The target is the sulfur carrier protein ThiS: MESQPEHTVWVNGTATSSGPGMSVAELVREMSDRQTGIAVAVNQSVLTRDEWAATILTAGDRVEIVGAVQGG

The starting design is an antibody Fv: VH: EVHLVESGGALVKPGGSLKLSCAASGFTFSNYDMSWVRQTPDKRLEWVATIQSVLGATYYPDSVKGQFTISRDNAKNTLYLQMSSLKSEDTAMYYCSIIDGPGIAYWGQGTSVTVSS VL: DVLMTQTPLSLPVSLGDQASISCKSSQSRPSPRTIILVEWYLQKPGQSPKLLVYKTSDRASGVPDRFSGSGSGTDFTLKISRVEAEDLGTYYCFQDINNRLAFGGGTKLEIK

Predicted structure:
Amino acid sequence: MESQPEHTVWVNGTATSSGPGMSVAELVREMSDRQTGIAVAVNQSVLTRDEWAATILTAGDRVEIVGAVQGG
Amino acid sequence: EVHLVESGGALVKPGGSLKLSCAASGFTFSNYDMSWVRQTPDKRLEWVATIQSVLGATYYPDSVKGQFTISRDNAKNTLYLQMSSLKSEDTAMYYCSIIDGPGIAYWGQGTSVTVSS
Amino acid sequence: DVLMTQTPLSLPVSLGDQASISCKSSQSRPSPRTIILVEWYLQKPGQSPKLLVYKTSDRASGVPDRFSGSGSGTDFTLKISRVEAEDLGTYYCFQDINNRLAFGGGTKLEIK
């Protein structure tokens, strides 16, 4: 139980909290108003769309998201 | 040991162009986002460009957007800043920097750009 | 873009004094998961800036424990418990939000 504390990941340089078991798919959904035209990389690996749901964020992960829309 | 060596700073006239380079060694260059930060004569630090390590997206403040272009050549471990339409406000020391998670982990020694008639 | 408001602009001290530097961020949280963090840099005369504190409160390697960072929300503080001559220079606070970087205006720590 204590081996899975809440994690911090780096999304486009921004510290972002993740819960245990949070997927890249969940992260993209929270960061973007759309699901098309988005590219994602985690820790130097470009992810294909079908890898998003299976990829679980780990503390210290470095995430790049291009095409995400940020609220002003 | 991490080394960042900027070059290409010069005295240029207003309206001129200049390309800065930053030679990197002592780390895996392609793993890190990189940025250019300038320090103006009044000692203020101003961010001017960022480029992502993997997807290669670029980011600029409005003050230099359309005027500066950041690029990188991972095969040569080199970061670039192409500057055009230079103005007196662009006079500064330009630093190459490595972004590692929370912020800038390392800075170069800087290269000086002076824009004056 | 984010504005980082840093005070004071100049901080004259005697050696051995405590010093305190404030930084306020204009960043509103873009999502409930965003953790607002600040970094602190020290630039000594004739040198490039160097990382002093990251993630608001974590000291960089080799930084003495007389340096402490704290804060949350939009208000952040760097304290030096007993100023030594090697601490003199200009301190900058910093944020990186969505690959956009912002610096405070600087605080010059100097002997009065």

The site lies mainly on the target's strands and adjoining loops. VL and CDR-H3 meet the stretch from W10 to S17, while CDR-H2 covers a largely hydrophobic patch of A39, V40, A41, V46 and V66, bordered by Q44, R62 and E64. Binder residues are labelled VH or VL and numbered sequentially along each chain; unlabelled residues belong to the target.

All structures and changes in binding described here come from computation, not measurement. Each candidate is built on, and compared with, the best design so far, called the incumbent.

## Candidate 1

The mutations are G to P at VH position 56 and, in VL, P to E at 30, I to M at 35 and N to G at 99. VH G56 and VL P30 only graze the target, whereas VL I35 and VL N99 form backbone hydrogen bonds with A15 and N12. Predicted recognition is far poorer than in the starting design. No reliable pose emerges, so contacts cannot identify the cause.

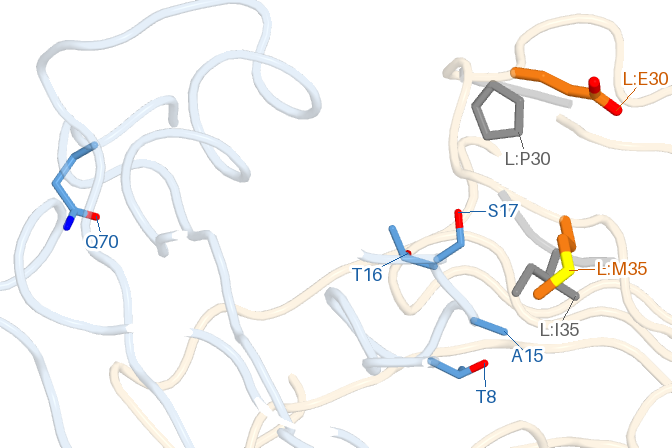
VL I to M at 35 and P to E at 30, with target A15, S17 and Q70; old side chains are gray, new ones orange and target residues blue. Dashes in these pictures mark polar contacts in a single prediction; the text follows the consensus of the predictions, so the two can differ.

## Candidate 2

The single mutation is G to N at VH position 101, where the glycine brushes W10, G13 and R62. The variant is expected to surpass the incumbent in binding, and replaces it. The asparagine packs against W10, probably covering indole surface that glycine, lacking a side chain, leaves exposed.

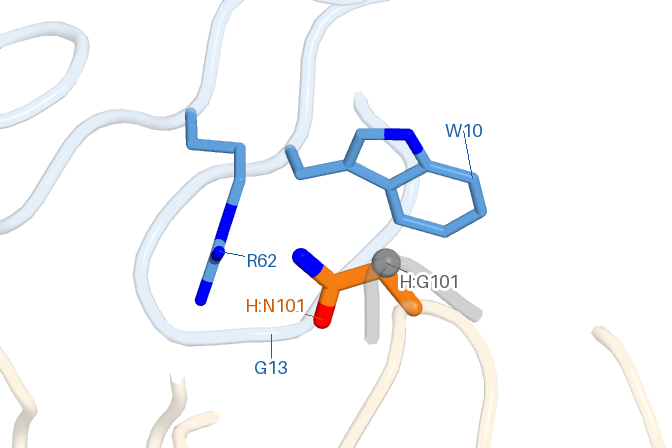
VH G to N at 101, with target W10, G13 and R62.

## Candidate 3

VH changes Q to Y at 52 and S to H at 53; VL changes S to L at 31 and L to I at 37. VH Q52 and VH S53 hydrogen-bond to N12 and E64 respectively, VL L37 rests on W10 and A15, and VL S31 has no stable partner. The prediction is that binding weakens greatly. The tyrosine reaches the N12 backbone, but the histidine packs on Q44 and gives up both bonds to E64, a plausible part of the loss.

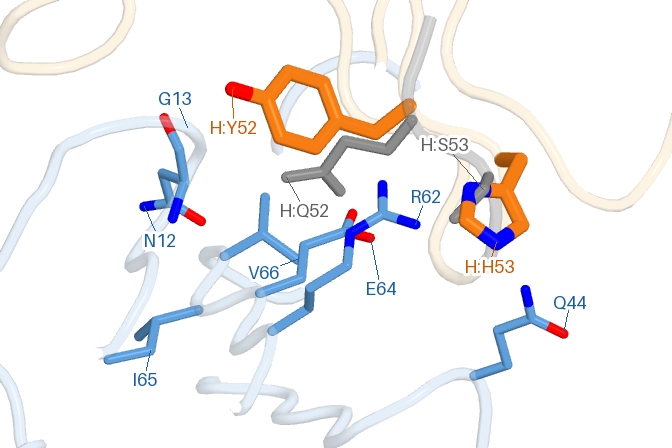
VH Q to Y at 52 and S to H at 53, with target N12, Q44 and E64.

## Candidate 4

Here L becomes F at VH position 55. The leucine covers the hydrophobic patch and bonds to E64 through its backbone. This mutation weakens predicted binding. The ring covers the same residues, but the backbone bonds from VH 53 and 55 to E64 disappear, as does the bond from VH Q52 to N12. Despite new bonds nearby, the loop seems to sit less well.

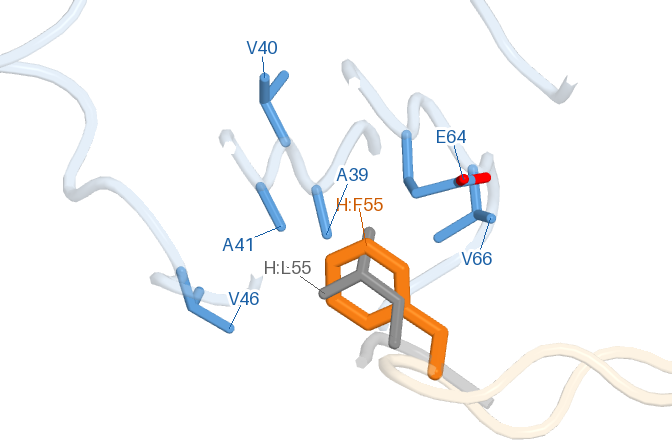
VH L to F at 55, with target A39, A41, V46 and V66.

## Candidate 5

The mutation is I to T at VL position 97, which scarcely meets T14. Modelled recognition is much poorer than in the incumbent. The threonine remains peripheral, yet VH Q52 loses its bond to N12 and VH S53 its backbone bond to E64. Local contacts do not explain these distant effects.

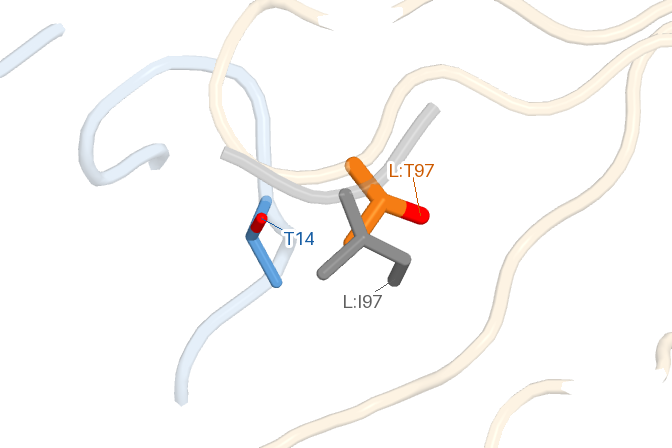
VL I to T at 97, with target T14.

## Candidate 6

VH changes N to D at 31, V to L at 54 and N to G at 101, alongside N to Y at VL 99. The original residues contact, in order, Q44 and R62; A41, Q44 and E64; W10; and N12. The variant is expected to fall short of the incumbent. VH L54 shifts toward S45 and V46, away from E64, while VH 31 and 101 barely reach the target. These losses may outweigh the tyrosine's added contact with G13.

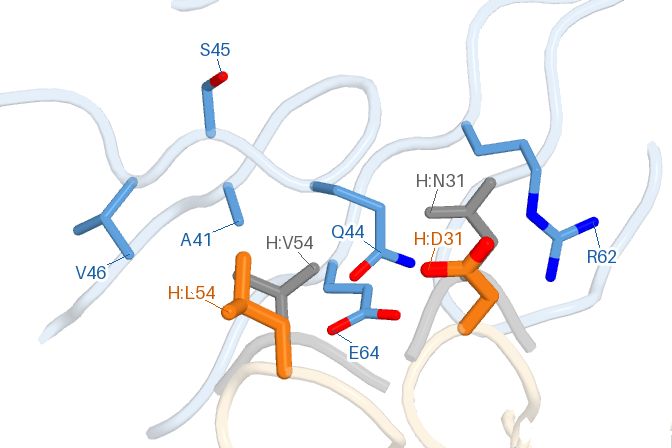
VH V to L at 54 and N to D at 31, with target Q44, V46 and E64.

## Candidate 7

The mutations are N to E at 31 and V to H at 54 in VH, with S to Y at 31 and I to L at 35 in VL. Both VH residues pack on Q44, VL I35 lies on A15 and S17, and VL S31 is free. The computation suggests that binding weakens sharply. The new VL residues reach further, to M31, T8 and T16, but VH H54 leaves E64 and VL L37 leaves W10. Peripheral gains apparently cannot replace central contacts.

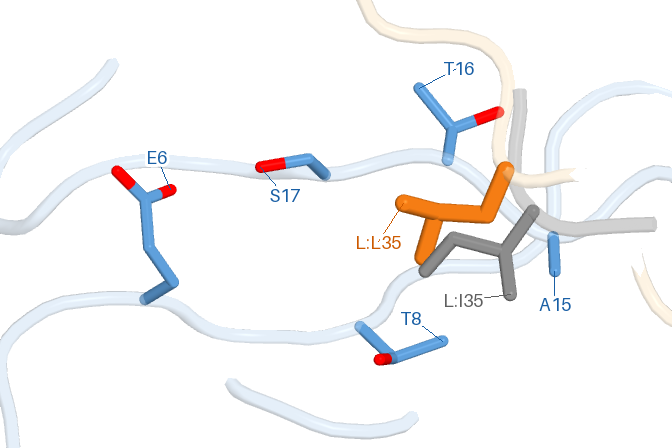
VL I to L at 35, with target T8, A15, T16 and S17.

## Candidate 8

V to L at VH position 54 is now tested alone. The valine packs on A41, Q44 and E64, and its backbone bonds to E64. The mutation greatly weakens predicted binding. Leucine retains A41 and Q44 but loses both interactions with E64, suggesting that the space suits a shorter, β-branched side chain.

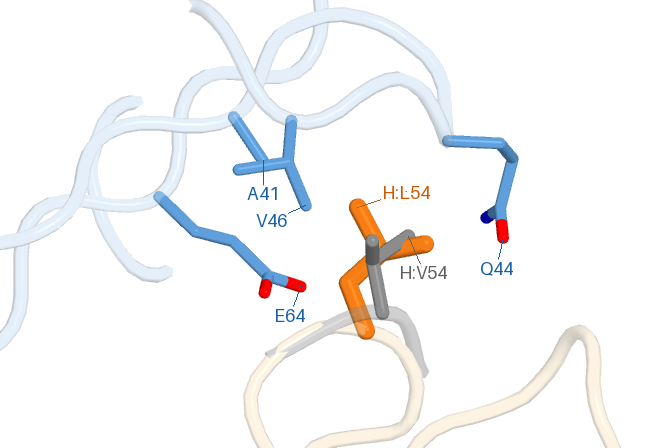
VH V to L at 54, with target A41, Q44 and E64.

## Candidate 9

N to D at VH position 31 is likewise isolated. The asparagine packs on Q44, with a backbone bond to R62. Predicted recognition is poorer than in the incumbent. The aspartate bonds to both through its backbone, but loses the packing and forms no salt bridge, so its charge may go uncompensated.

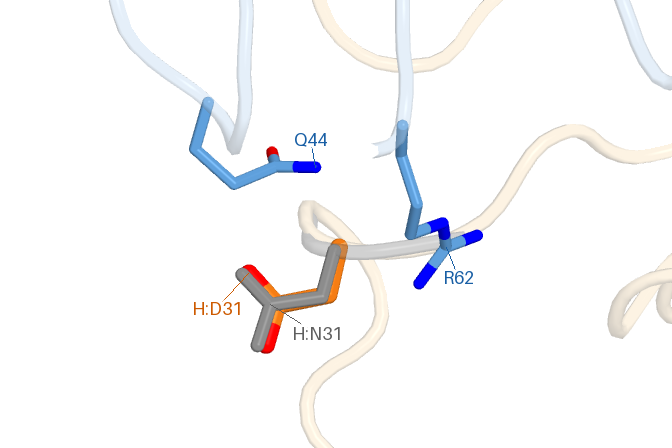
VH N to D at 31, with target Q44 and R62.

## Candidate 10

VH changes N to D at 31, D to E at 33 and L to F at 55; VL changes D to Q at 96. VH N31 contacts Q44 and R62, VH D33 lies near the like-charged E64, VH L55 covers the hydrophobic patch, and VL D96 skims N12 to T14. The variant is expected to outperform the incumbent, and all four mutations are carried forward.

VH E33 no longer sits close to E64, VL Q96 packs on G13, and VH F55 now keeps its backbone bond to E64. Relief of repulsion may contribute. Because the mutations at VH 31 and 55 are each unfavorable alone, the gain appears to depend on the other two or on the combination.

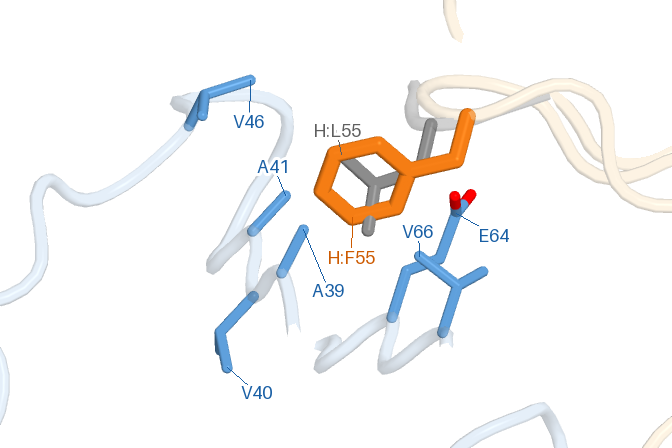
VH L to F at 55, with target A39, A41, V46, E64 and V66.

## Candidate 11

The mutations are D to S at 31, Q to Y at 52 and V to H at 54 in VH, plus N to T at VL 99. VH D31 and VH V54 pack on Q44, while VH Q52 and VL N99 bond to N12. The expectation is that binding weakens considerably. The histidine bonds to N43 and E64, but VH S53 loses all its hydrogen bonds and VL 99 its backbone bond to N12. Two rings flanking the serine may displace it.

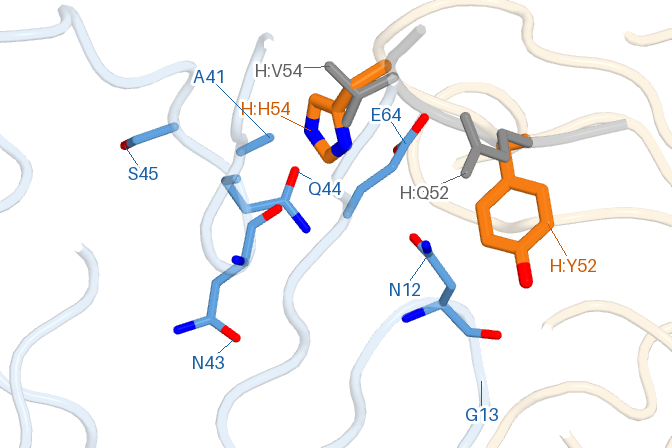
VH V to H at 54 and Q to Y at 52, with target N12, N43 and E64.

## Candidate 12

VH changes S to N at 30, Q to F at 52 and N to S at 101. The old residues respectively graze Q44, bond to N12 and pack on W10. Together the mutations weaken modelled binding. The serine preserves contact with W10, but phenylalanine cannot hydrogen-bond to N12, and VL N99 also loses that residue. Disruption around N12 is the likeliest explanation.

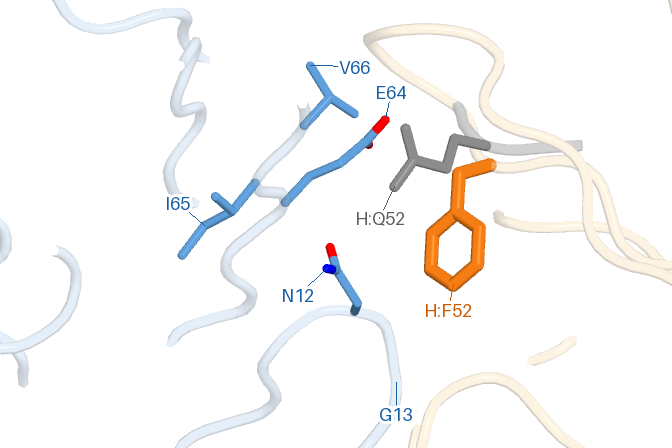
VH Q to F at 52, with target N12 and E64.

## Candidate 13

The mutations are S to R at 53 and F to M at 55 in VH, with I to L at 97 and N to A at 98 in VL. VH S53 bonds to Q44 and E64, VH F55 covers the patch, VL I97 brushes T14 and VL N98 bonds to it. Predicted recognition about equals that of the incumbent, which stays. Methionine covers the same patch, and the backbone bonds to E64 and T14 survive. The arginine's new bond to N43 may be offset by its proximity to the positive R62.

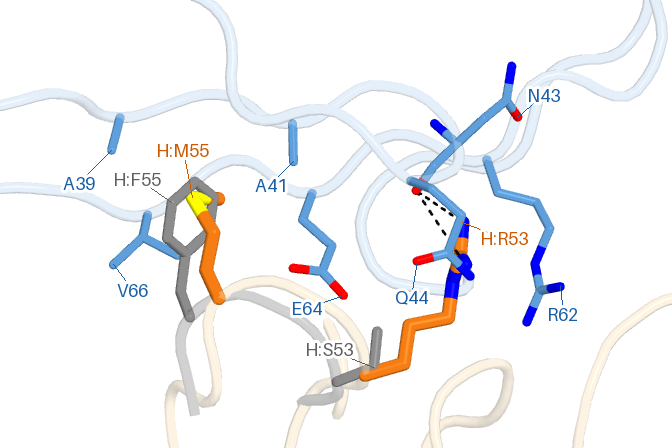
VH F to M at 55 and S to R at 53, with target A41, N43, R62 and E64.

## Candidate 14

F becomes Y at VH 55, on the hydrophobic patch, while VL changes R to N at 33 and K to P at 55. VL R33 bonds to S17, packs on M22 and forms a salt bridge with E30; VL K55 lies against W10. The variant is expected to bind less well than the incumbent. The tyrosine adds a bond to the V40 backbone, but the salt bridge becomes a plain hydrogen bond and the VL contacts with M22 and, from position 55, W10 vanish, probably at greater cost.

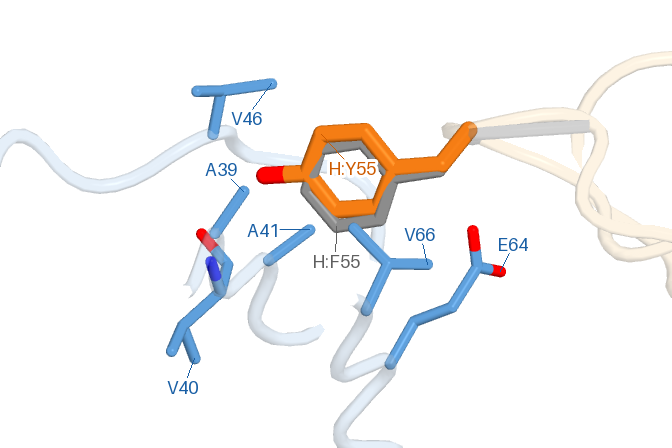
VH F to Y at 55, with target V40, A41 and V66.

## Candidate 15

VH changes F to I at 29 and Y to L at 59, neither in steady contact with the target. VL changes I to T at 97, at the fringe of T14. The prediction is that binding strengthens, and this candidate becomes the incumbent. The new residues remain marginal to the interface, while VH Q52 gains a bond to the I65 backbone and VH S53 loses its side-chain bond to E64. The contacts explain little; since the threonine alone was strongly unfavorable in an earlier background, an indirect effect on loop positioning is possible.

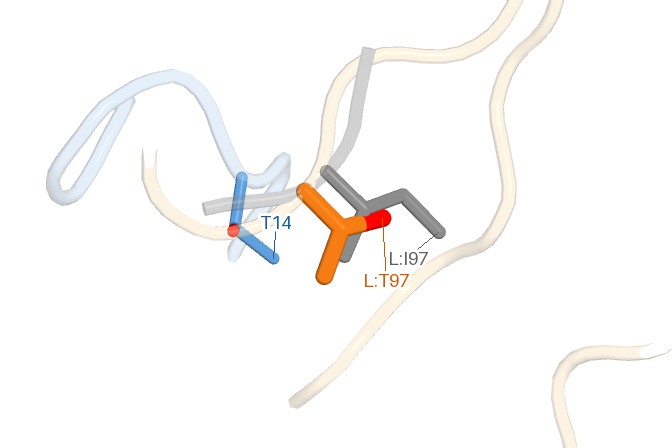
VL I to T at 97, with target T14.

## Candidate 16

The mutation is V to M at VH position 54, which lies against A41, Q44 and E64. It weakens predicted binding. Methionine keeps the backbone bond to E64 but, like leucine, no longer packs on it, again suggesting that longer side chains fit poorly.

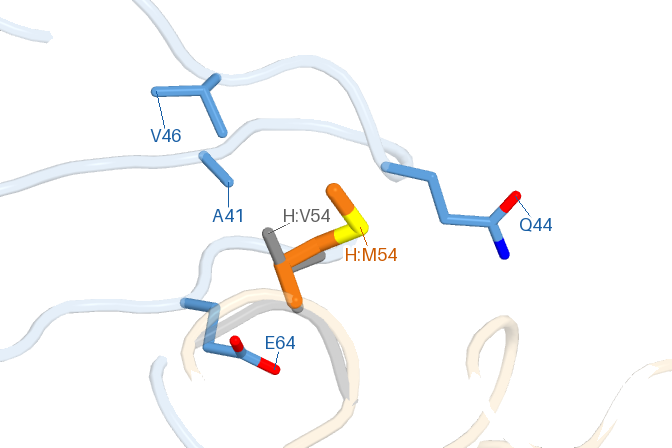
VH V to M at 54, with target A41, Q44 and E64.

## Candidate 17

VH changes Q to Y at 52 and F to H at 55; VL changes I to W at 35 and N to D at 99. The old residues engage, in order, N12, E64 and I65; the hydrophobic patch; A15 and S17; and N12. Modelled recognition is far poorer than in the incumbent. No dependable pose is obtained, so crowding by the larger rings and polarity on the patch remain conjectures.

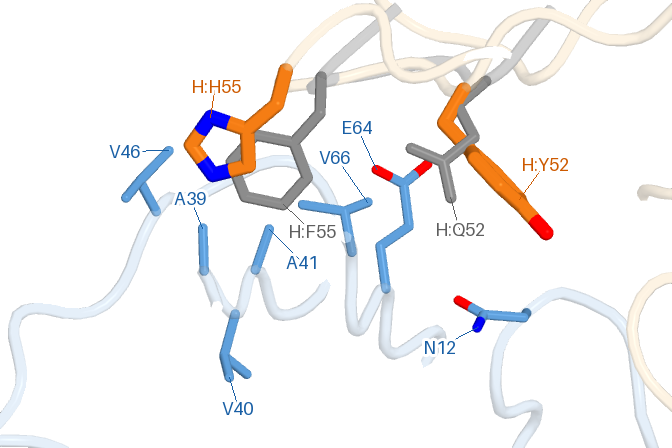
VH F to H at 55 and Q to Y at 52, with target N12, A41 and V66.

## Candidate 18

F returns to L at VH 55, on the patch, while VL changes K to M at 55, T to H at 97 and N to D at 99. These VL residues respectively pack on W10, graze N12 and T14, and bond to N12. The variant is expected to fall short of the incumbent. Packing persists and the histidine bonds to T14, but VH Q52 loses I65 and VL 99 loses one bond to the N12 backbone. Aspartate, unlike asparagine, has no side-chain donor, which may contribute.

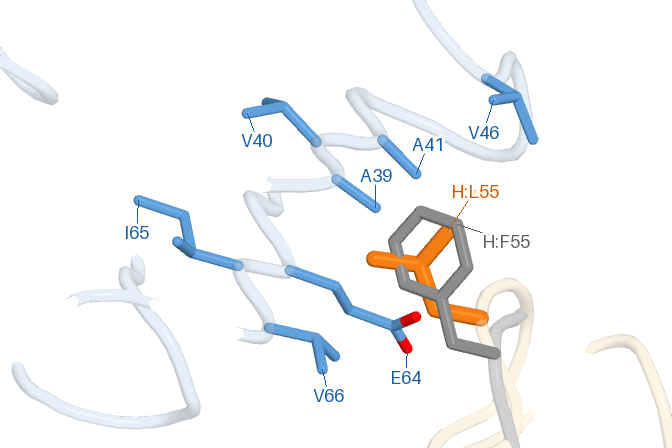
VH F to L at 55, with target A39, A41, V46 and V66.

## The final design and the site's preferences

Candidate 15 is the best overall, combining the mutations of candidates 2, 10 and 15: VH: EVHLVESGGALVKPGGSLKLSCAASGFTISDYEMSWVRQTPDKRLEWVATIQSVFGATLYPDSVKGQFTISRDNAKNTLYLQMSSLKSEDTAMYYCSIIDNPGIAYWGQGTSVTVSS VL: DVLMTQTPLSLPVSLGDQASISCKSSQSRPSPRTIILVEWYLQKPGQSPKLLVYKTSDRASGVPDRFSGSGSGTDFTLKISRVEAEDLGTYYCFQQTNNRLAFGGGTKLEIK

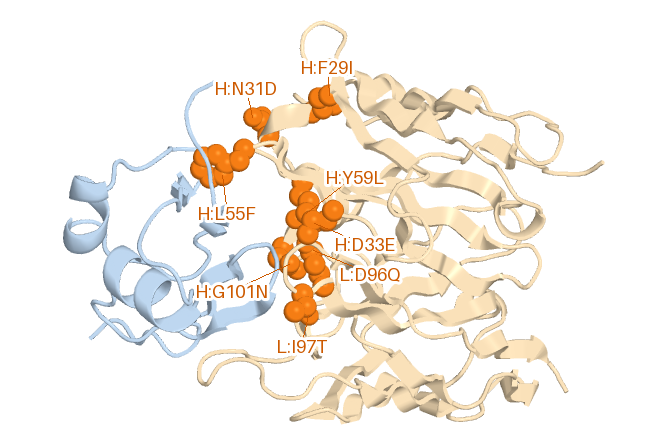
The final complex, with the target pale blue, the binder pale orange and side chains that differ from the start as orange spheres.

This design has a confidently modelled interface and is predicted to bind far better than the starting Fv.

The predictions favor a CDR-H2 whose backbone bonds to E64 from VH 53, 54 and 55. VH 54 does best with compact valine, and VH 55 with a hydrophobic residue, whether F, L or M, depending on context. Glutamine at VH 52 links N12 and I65, asparagine at VH 101 packs on W10, and VH D100 pairs with R62.

In VL, the favored designs keep backbone bonds from positions 33 and 35 to S17 and A15, and from 98 and 99 to N12. They also retain arginine at 33 opposite E30, and leucine at 37 and lysine at 55 against W10.

The predictions argue against longer side chains at VH 54 and, less directly because other mutations accompany them, against aromatic rings at VH 52, like charges near E64 or R62, and loss of the E30 salt bridge. Several mutations that are unfavorable alone appear in the best design, so each is best judged in combination with the rest.